Q: What is the target, and where does the binder sit?

A: It is a DUF2280 domain-containing protein from Burkholderia, possibly just one domain of it. The site is mostly helical, with nonpolar side chains among charged ones. All structures and binding effects here are predicted by computation, and none comes from an experimental measurement.

Q: Here is the target sequence: MAALPDTIKVYIVQSLACFDTISRTAKAVRDEFDVEVSPQQCERYDPTKRGGATLSKKYREIFECTREKFLTDTPASACRTERCACVRSTAPSRRRSGATTCR

And here is the starting minibinder, 90 residues long: SEERIEEIFSRVEKKIIEYGFSEEASKEVVKELKEIFFSNEELRKMAKRGGKFSLLMLEILQKYKEKYNLKISDKNIYLLIFLIRFIFLQ

The predicted pose of the binder on its target:
């Protein structure tokens, strides 16, 4: 197909918003949809990366909303334990609205 | 301990209503899901296949959105699918 279907684009966007890697995401797209996507194609769907700087507003909003829900719907213990370092240190360096910084 | 399947579907129904489905539409969505998934193992198994899960949920949600002429954005449909998946994986 000349362009990816909307559902596949959204799947990639949401996987990356949840901090999945590009390689695991590309593998999942192949496994789930029988569609090959390159790492460069996947990077286009991550607006925090150089390759995703021009991601359209529609998918950027889906990315941002998904990441926000993921960060707020993770177990509250991750926000209350000061480090979250057990998994990702990115959460403490990203300020959470209304939450105290890892204390 | 593992959350009971009826409690899981109660949480799912509440989320569907929160995202703009009527109570009647939400009950029909949950009824279809209960016909497909009989155990926590099956819920998690399908939810781990995120792409297949999304295709299934999109089909079901769009059907009842159209049946009840609901005004729900595509963005909110995709966010709802994501949140239901999260519920199933827990």
């Amino acid at each position: 197909m000349a362009a990816l279907p909307d559902t596949i684009k959204v799947y990639i966007v949401q996987s990356l918003a949840c901090f999945d890697t590009i390689s695991r995401t590309a593998k999942a797209v192949r496994d789930e949809f029988d569609v090959e996507v390159s790492p460069q194609q996947c990077e286009r769907y991550d607006p925090t990366k150089r390759g995703g700087a021009t991601l359209s507003k529609k998918y950027r909003e889906i990315f941002e909303c998904t990441r926000e829900k993921f960060l707020t719907d993770t177990p509250a213990s991750a926000c209350r334990t000061e480090r979250c370092a057990c998994v990702r240190s990115t959460a403490p360096s990203r300020r959470r609205s209304g939450a105290t910084t890892c204390r | 301990s593992e959350e009971r399947i009826e409690e899981i579907f109660s949480r799912v129904e509440k989320k569907i209503i929160e995202y703009g489905f009527s109570e009647e539409a939400s009950k029909e969505v949950v009824k279809e899901l209960k016909e497909i998934f009989f155990s926590n193992e099956e819920l998690r198994k399908m939810a781990k296949r995120g792409g297949k899960f999304s295709l299934l949920m999109l089909e079901i949600l769009q059907k009842y959105k159209e049946k009840y002429n609901l005004k729900i954005s595509d963005k909110n449909i995709y966010l709802l699918i994501f949140l239901i998946r999260f519920i199933f994986l827990q």

How do they meet?

A: The binder's fourth helix and the loop before it lie against target T7, E32 and F33. Its fifth helix runs across target D6, V10, C18 and the stretch from I62 to F70. Each variant makes one swap in the parent sequence, meaning the best binder so far.

Q: Binder L79, in the fifth helix, rests on target C65 and T66. How does L79I affect the thermodynamic favourability of binding?

A: It goes up greatly in the prediction, and L79I enters the parent sequence. Isoleucine touches the same residues, so the contacts don't explain the gain. Branching nearer the backbone may simply fit this surface better.

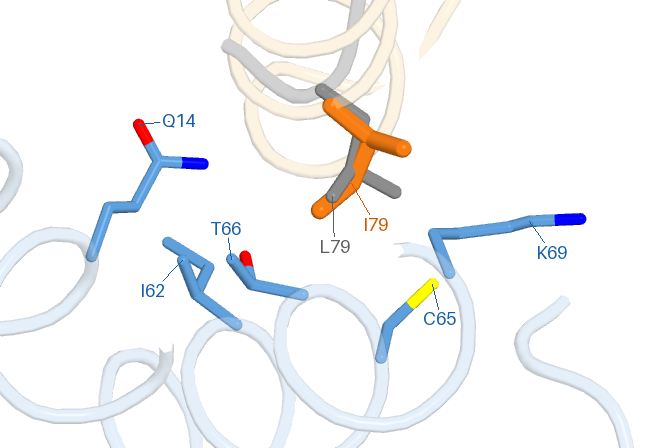
L79I beside target I62, C65 and T66, with the old side chain gray, the new one orange and target residues blue. Dashes in these pictures mark polar contacts in a single prediction; some don't hold up in repeat predictions, and the text doesn't count them.

Q: Next door, binder Y78 lies on target V10 and hydrogen-bonds to D6, with a backbone hydrogen bond to Q14 too. Y78E: good idea or bad idea for binding?

A: Bad idea; predicted binding drops sharply, and no reliable pose emerges. Glutamate removes the ring and would bring negative charge near target D6, and both probably hurt.

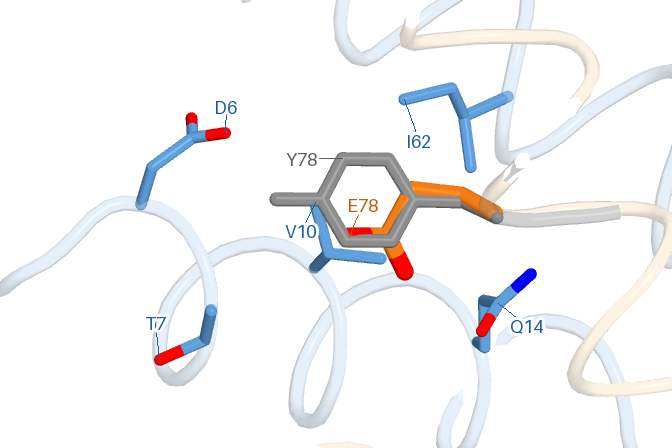
Y78E laid onto the earlier design's pose, with target D6, V10 and Q14.

Q: Binder R49, in the loop, only grazes target E32. I need a binder at least as good as the parent sequence. Does R49E clear that bar?

A: No, it is predicted to fall far short. The binder's placement becomes uncertain, plausibly because turning a positive side chain negative sets up repulsion with target E32.

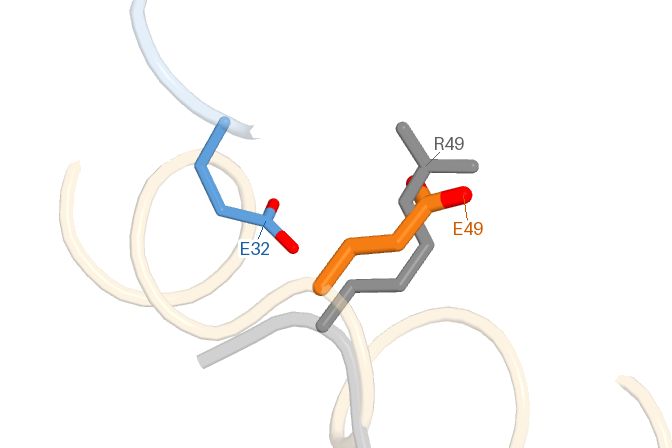
R49E near target E32.

Q: Binder F82, in the fifth helix, nestles against target C18, T66 and F70. Claim: the F82L variant binds better than the parent sequence. Agree or disagree?

A: Disagree; it is modelled as binding far worse, with no dependable arrangement on the target. Leucine is still hydrophobic, which suggests that the ring's size or flat shape matters.

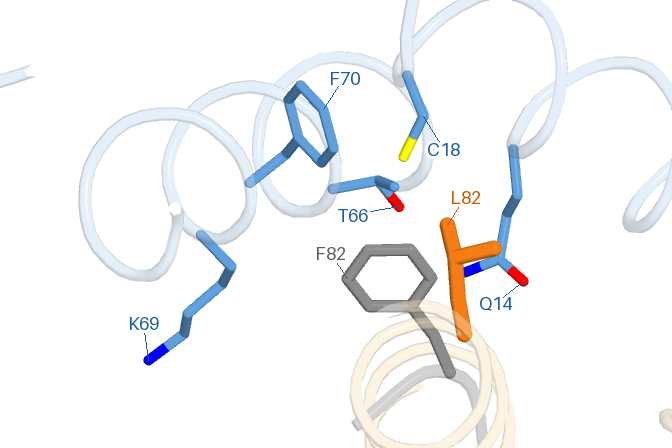
F82L among target C18, T66 and F70.

Q: Back to binder Y78, the partner of target D6, V10 and Q14. How does Y78L look for binding?

A: Poor; computed binding deteriorates badly, and the pose is unresolved. Since uncharged leucine also fails, repulsion cannot be the whole story at this position. Tyrosine's combination of ring and hydroxyl is the likely requirement.

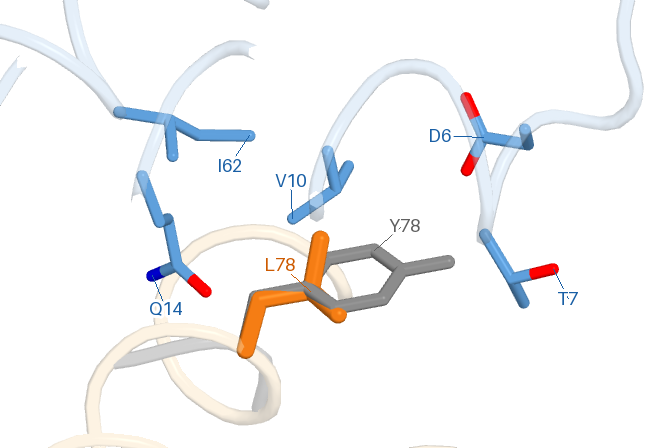
Y78L laid onto the earlier design's pose, with target D6, V10 and Q14.

Q: Binder K75, in the fifth helix, leans on target I62. What does K75E do to the favourability of binding?

A: It is predicted to go down. Glutamate still touches target I62 and also reaches K58, but it sits close to target E61. Repulsion between the acids probably outweighs the added contact.

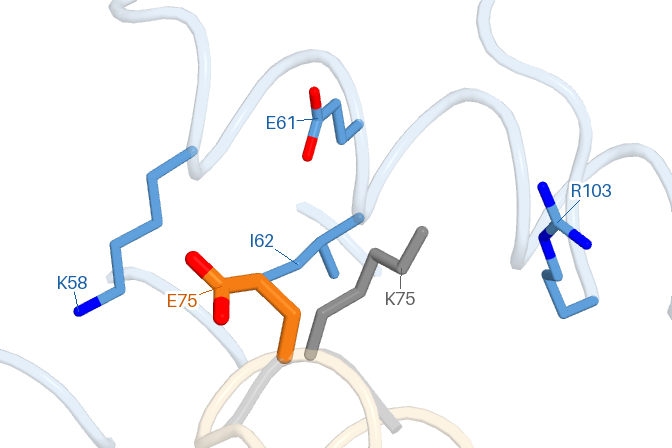
K75E with target K58, E61 and I62.

Q: What about F82S, putting serine where the binder's ring meets target C18, T66 and F70: good idea or bad?

A: Bad idea; expected affinity falls steeply, and the binder finds no convincing position. A small polar side chain presumably leaves this largely nonpolar patch uncovered.

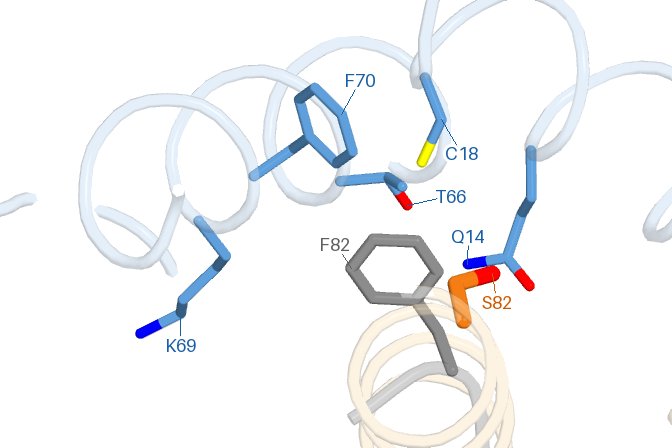
F82S among target C18, T66 and F70.

Q: Binder G50, in the fourth helix, brushes target Y11 and E32. Does G50M at least match the parent sequence?

A: No, its predicted binding falls short. Methionine makes a backbone hydrogen bond with target E32, and binder K52 gains packing there, so the contacts don't account for the loss. Glycine may allow a backbone shape that methionine strains.

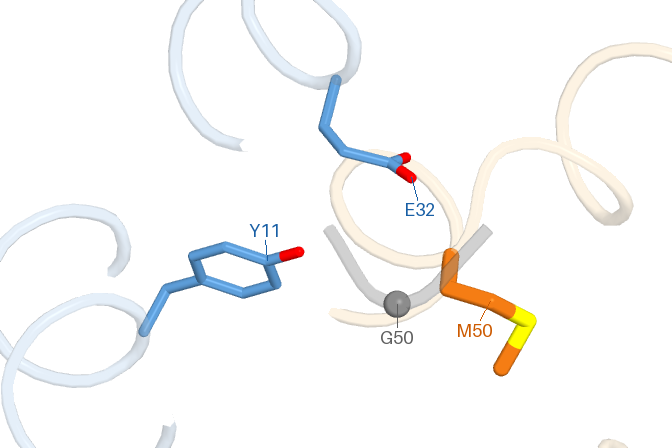
G50M beside target Y11 and E32.

Q: Its neighbour, binder G51, lightly contacts target Y11, E32 and F33. Claim: G51W makes a better binder. Agree or disagree?

A: Disagree; it binds far worse in the prediction, without a trustworthy pose. The backbone comes close to the target here, probably leaving no room for tryptophan.

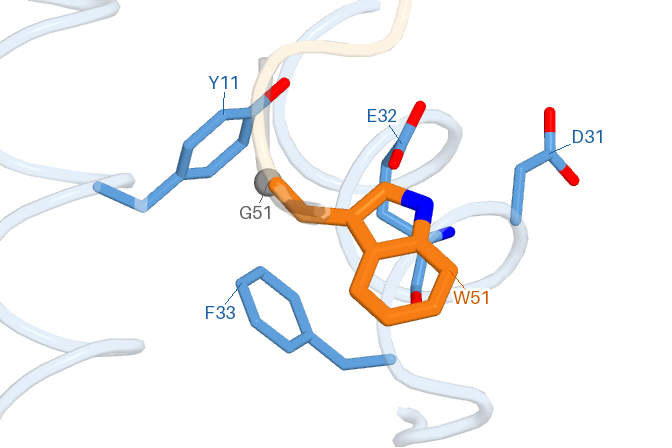
G51W laid onto the earlier design's pose, with target Y11, E32 and F33.

Q: Binder L83, in the fifth helix, lies against target K69. How does L83K look?

A: Poor; modelled binding weakens greatly, and the docking is uncertain. Leucine can rest on the hydrocarbon stem of target K69, whereas another lysine would likely repel its charged tip.

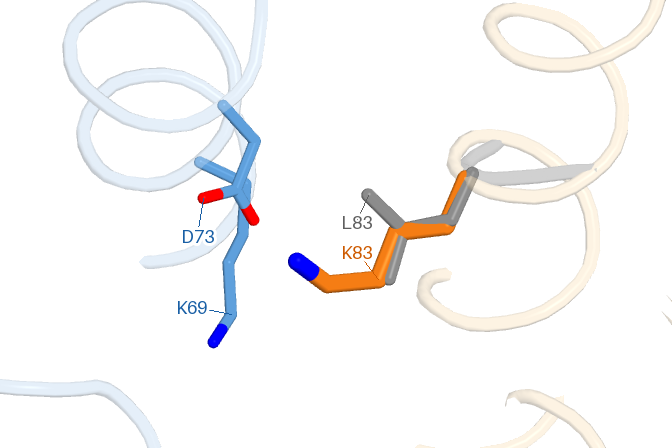
L83K laid onto the earlier design's pose, with target K69 and D73.

Q: Binder L58, in the fourth helix, just reaches target T7. How is the favourability of binding affected by L58F?

A: It is essentially unaffected in the prediction, so the swap is not kept. Phenylalanine and binder Y78 both settle against target T7, and binder K75 forms a salt bridge with target E61. However, binder D74 approaches the like-charged target D6, which may offset those gains.

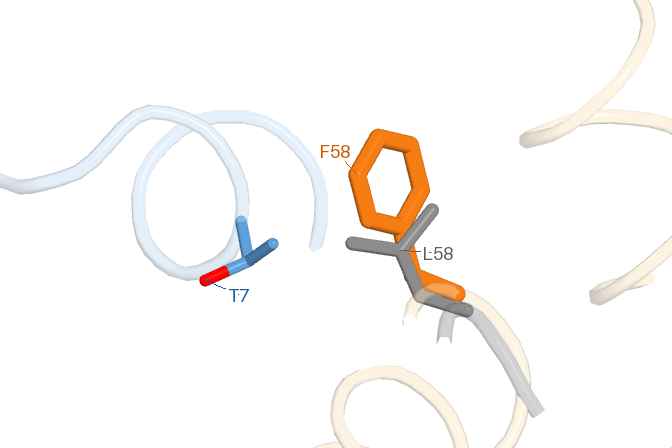
L58F beside target T7.

Q: F82R puts arginine at the binder's contact with target C18, T66 and F70. Good idea or bad idea?

A: Bad idea; computed binding drops a long way, leaving no clear pose. Arginine is large, but its charge would be costly to bury. Taken with leucine and serine, it points to a need for an aromatic ring.

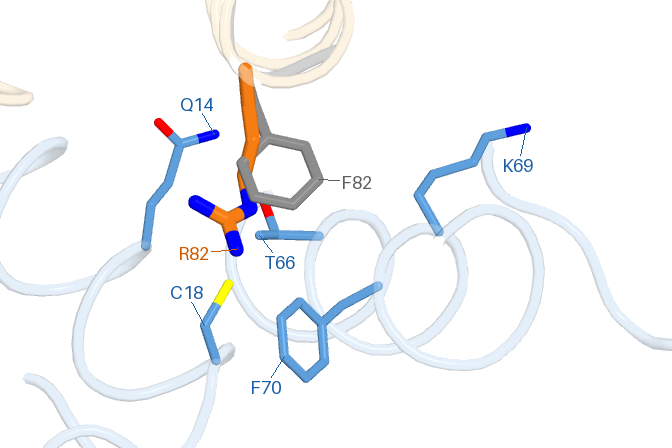
F82R laid onto the earlier design's pose, with target C18, T66 and F70.

Q: Binder N76, in the fifth helix, makes only glancing contact with target R103. Is the N76D variant at least as good as the parent sequence?

A: Yes, and it is predicted to surpass it, so N76D is carried forward with L79I. Aspartate presses against R103, at the end of the target chain, and forms a salt bridge. The likely benefit is a complementary charge with almost no change in size.

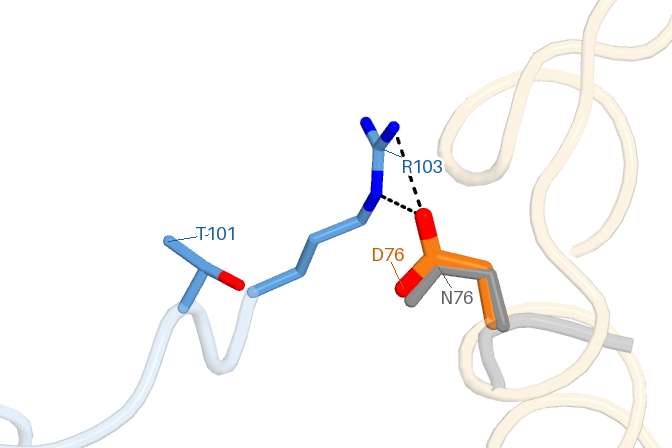
N76D with target T101 and R103.

Q: Binder K52, in the fourth helix, has a backbone hydrogen bond with target E32. Claim: K52I improves on the parent sequence. Agree or disagree?

A: Disagree; predicted binding is far worse, and no settled pose appears. A backbone bond alone doesn't explain that. Lysine's charge may help near the acidic target E32, or branched isoleucine may distort this part of the helix.

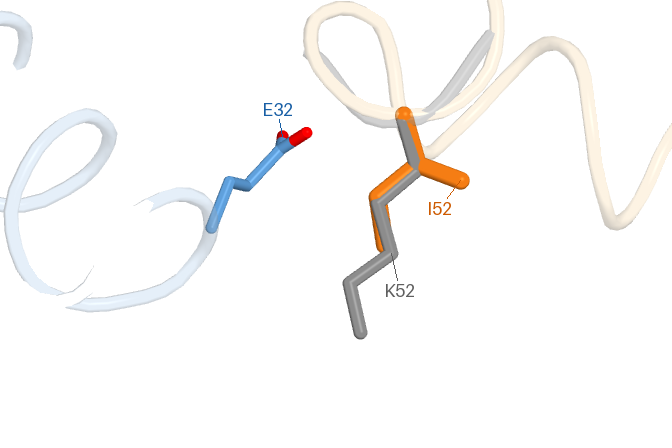
K52I laid onto the earlier design's pose, with target E32.

Q: Binder F86, in the fifth helix, touches target F70 in the starting design and T74 in the parent sequence. How does F86M look?

A: Promising: modelled binding improves, and F86M joins the parent sequence. Methionine has no lasting contact with the target, so the contacts offer no explanation. Perhaps a flexible chain is easier to accommodate at this edge than a rigid ring.

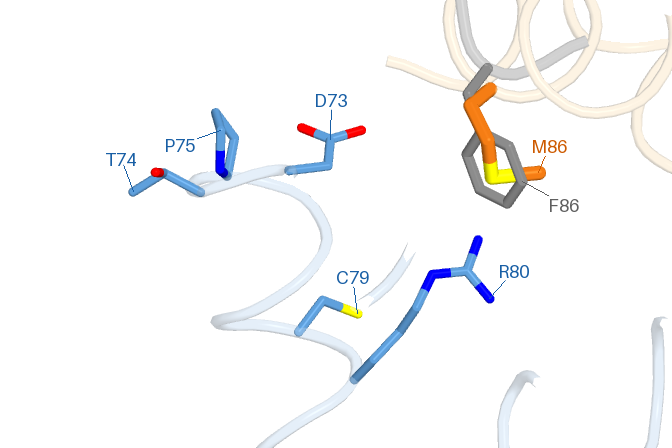
F86M with target D73, T74 and P75.

Q: Returning to binder L83, which rests on target K69, how does L83Y affect the favourability of binding?

A: It goes down in the prediction. Tyrosine keeps the contact with target K69, but others shift. Binder K75 trades its hydrogen bond to the backbone of target T101 for a salt bridge with E61, and binder D76 loses packing on target R103. Binder Y78 gains contact with target D6 and I62 but loses its backbone bond with Q14. The larger ring may nudge the whole helix.

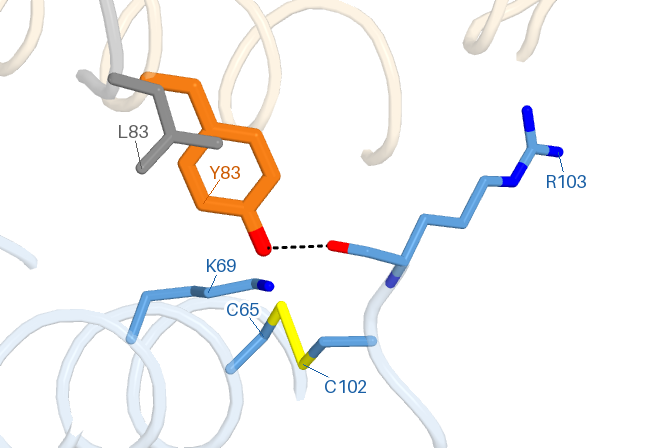
L83Y with target C65, K69 and R103.

Q: Binder D76 holds target R103 through packing and a salt bridge. D76L: good idea or bad idea?

A: Bad idea; expected binding drops. Leucine finds no stable partner, binder I79 loses target T66, and binder K75 again exchanges target T101 for E61. Both neutral residues, asparagine and leucine, trail aspartate, which supports a role for the charge.

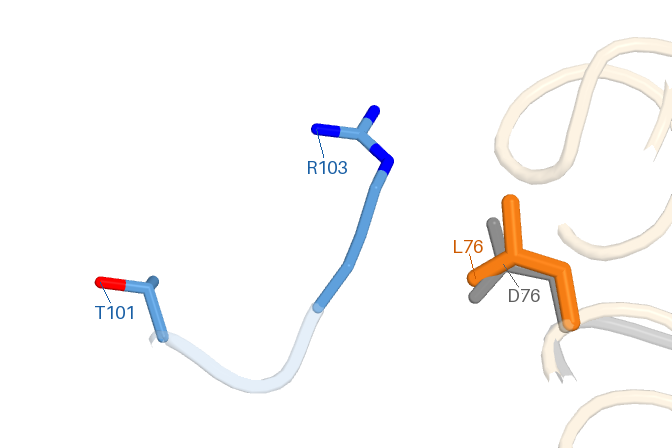
D76L with target T101 and R103.

Q: Binder L80, in the fifth helix, has no persistent contact with the target. Does L80A measure up to the parent sequence?

A: Yes, it roughly matches it in predicted binding, though it is not carried forward. Alanine also stays clear of the target, so this position probably contributes little to the interface.

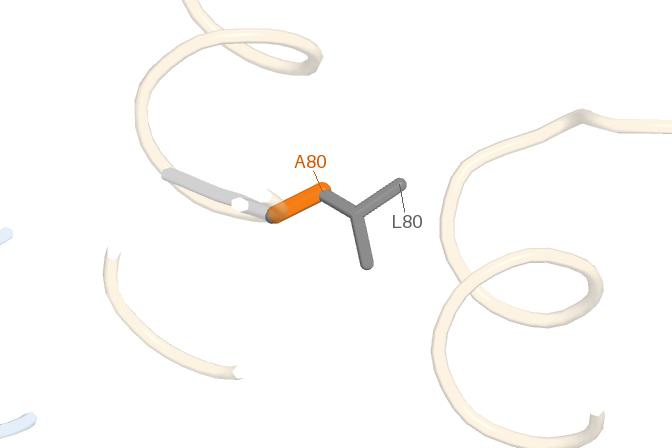
L80A, with no target residue close enough to be drawn.

Q: Which design comes out best overall?

A: The one combining L79I, N76D and F86M. It is predicted to bind far better than the start, with a confidently modelled interface. Its sequence is: SEERIEEIFSRVEKKIIEYGFSEEASKEVVKELKEIFFSNEELRKMAKRGGKFSLLMLEILQKYKEKYNLKISDKDIYILIFLIRMIFLQ

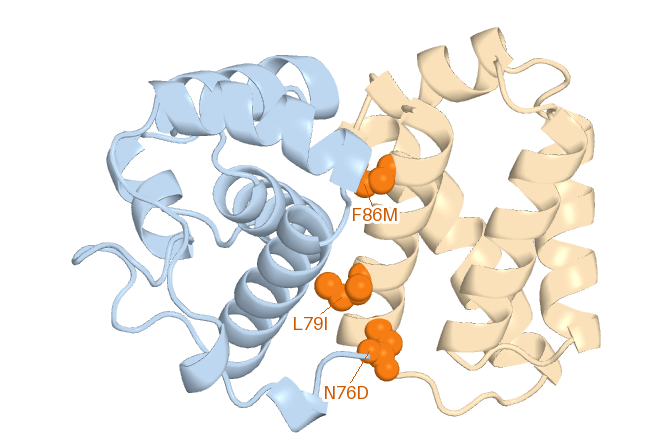
The final complex, with the target pale blue, the binder pale orange and the side chains that differ from the start as orange spheres.

Q: So what does this target want from a binder?

A: The predictions favour a fifth helix anchored by aromatic side chains: Y78 against target D6, V10 and Q14, and F82 on target C18, T66 and F70. Around them, they prefer isoleucine at 79 over target I62, C65 and T66, aspartate at 76 for target R103, and leucine at 83 along target K69. Methionine is preferred to phenylalanine at 86, for unclear reasons.

Near target E32, they favour keeping the binder's small G50 and G51 between its positive R49 and K52. Binder positions 58 and 80 tolerate the swaps tried, without gain.

They argue against removing either aromatic anchor, adding bulk at binder positions 50, 51 or 83, and placing like charges by target E32, E61 or K69. Extra contacts alone are a poor guide, since several variants gain some without any rise in predicted binding.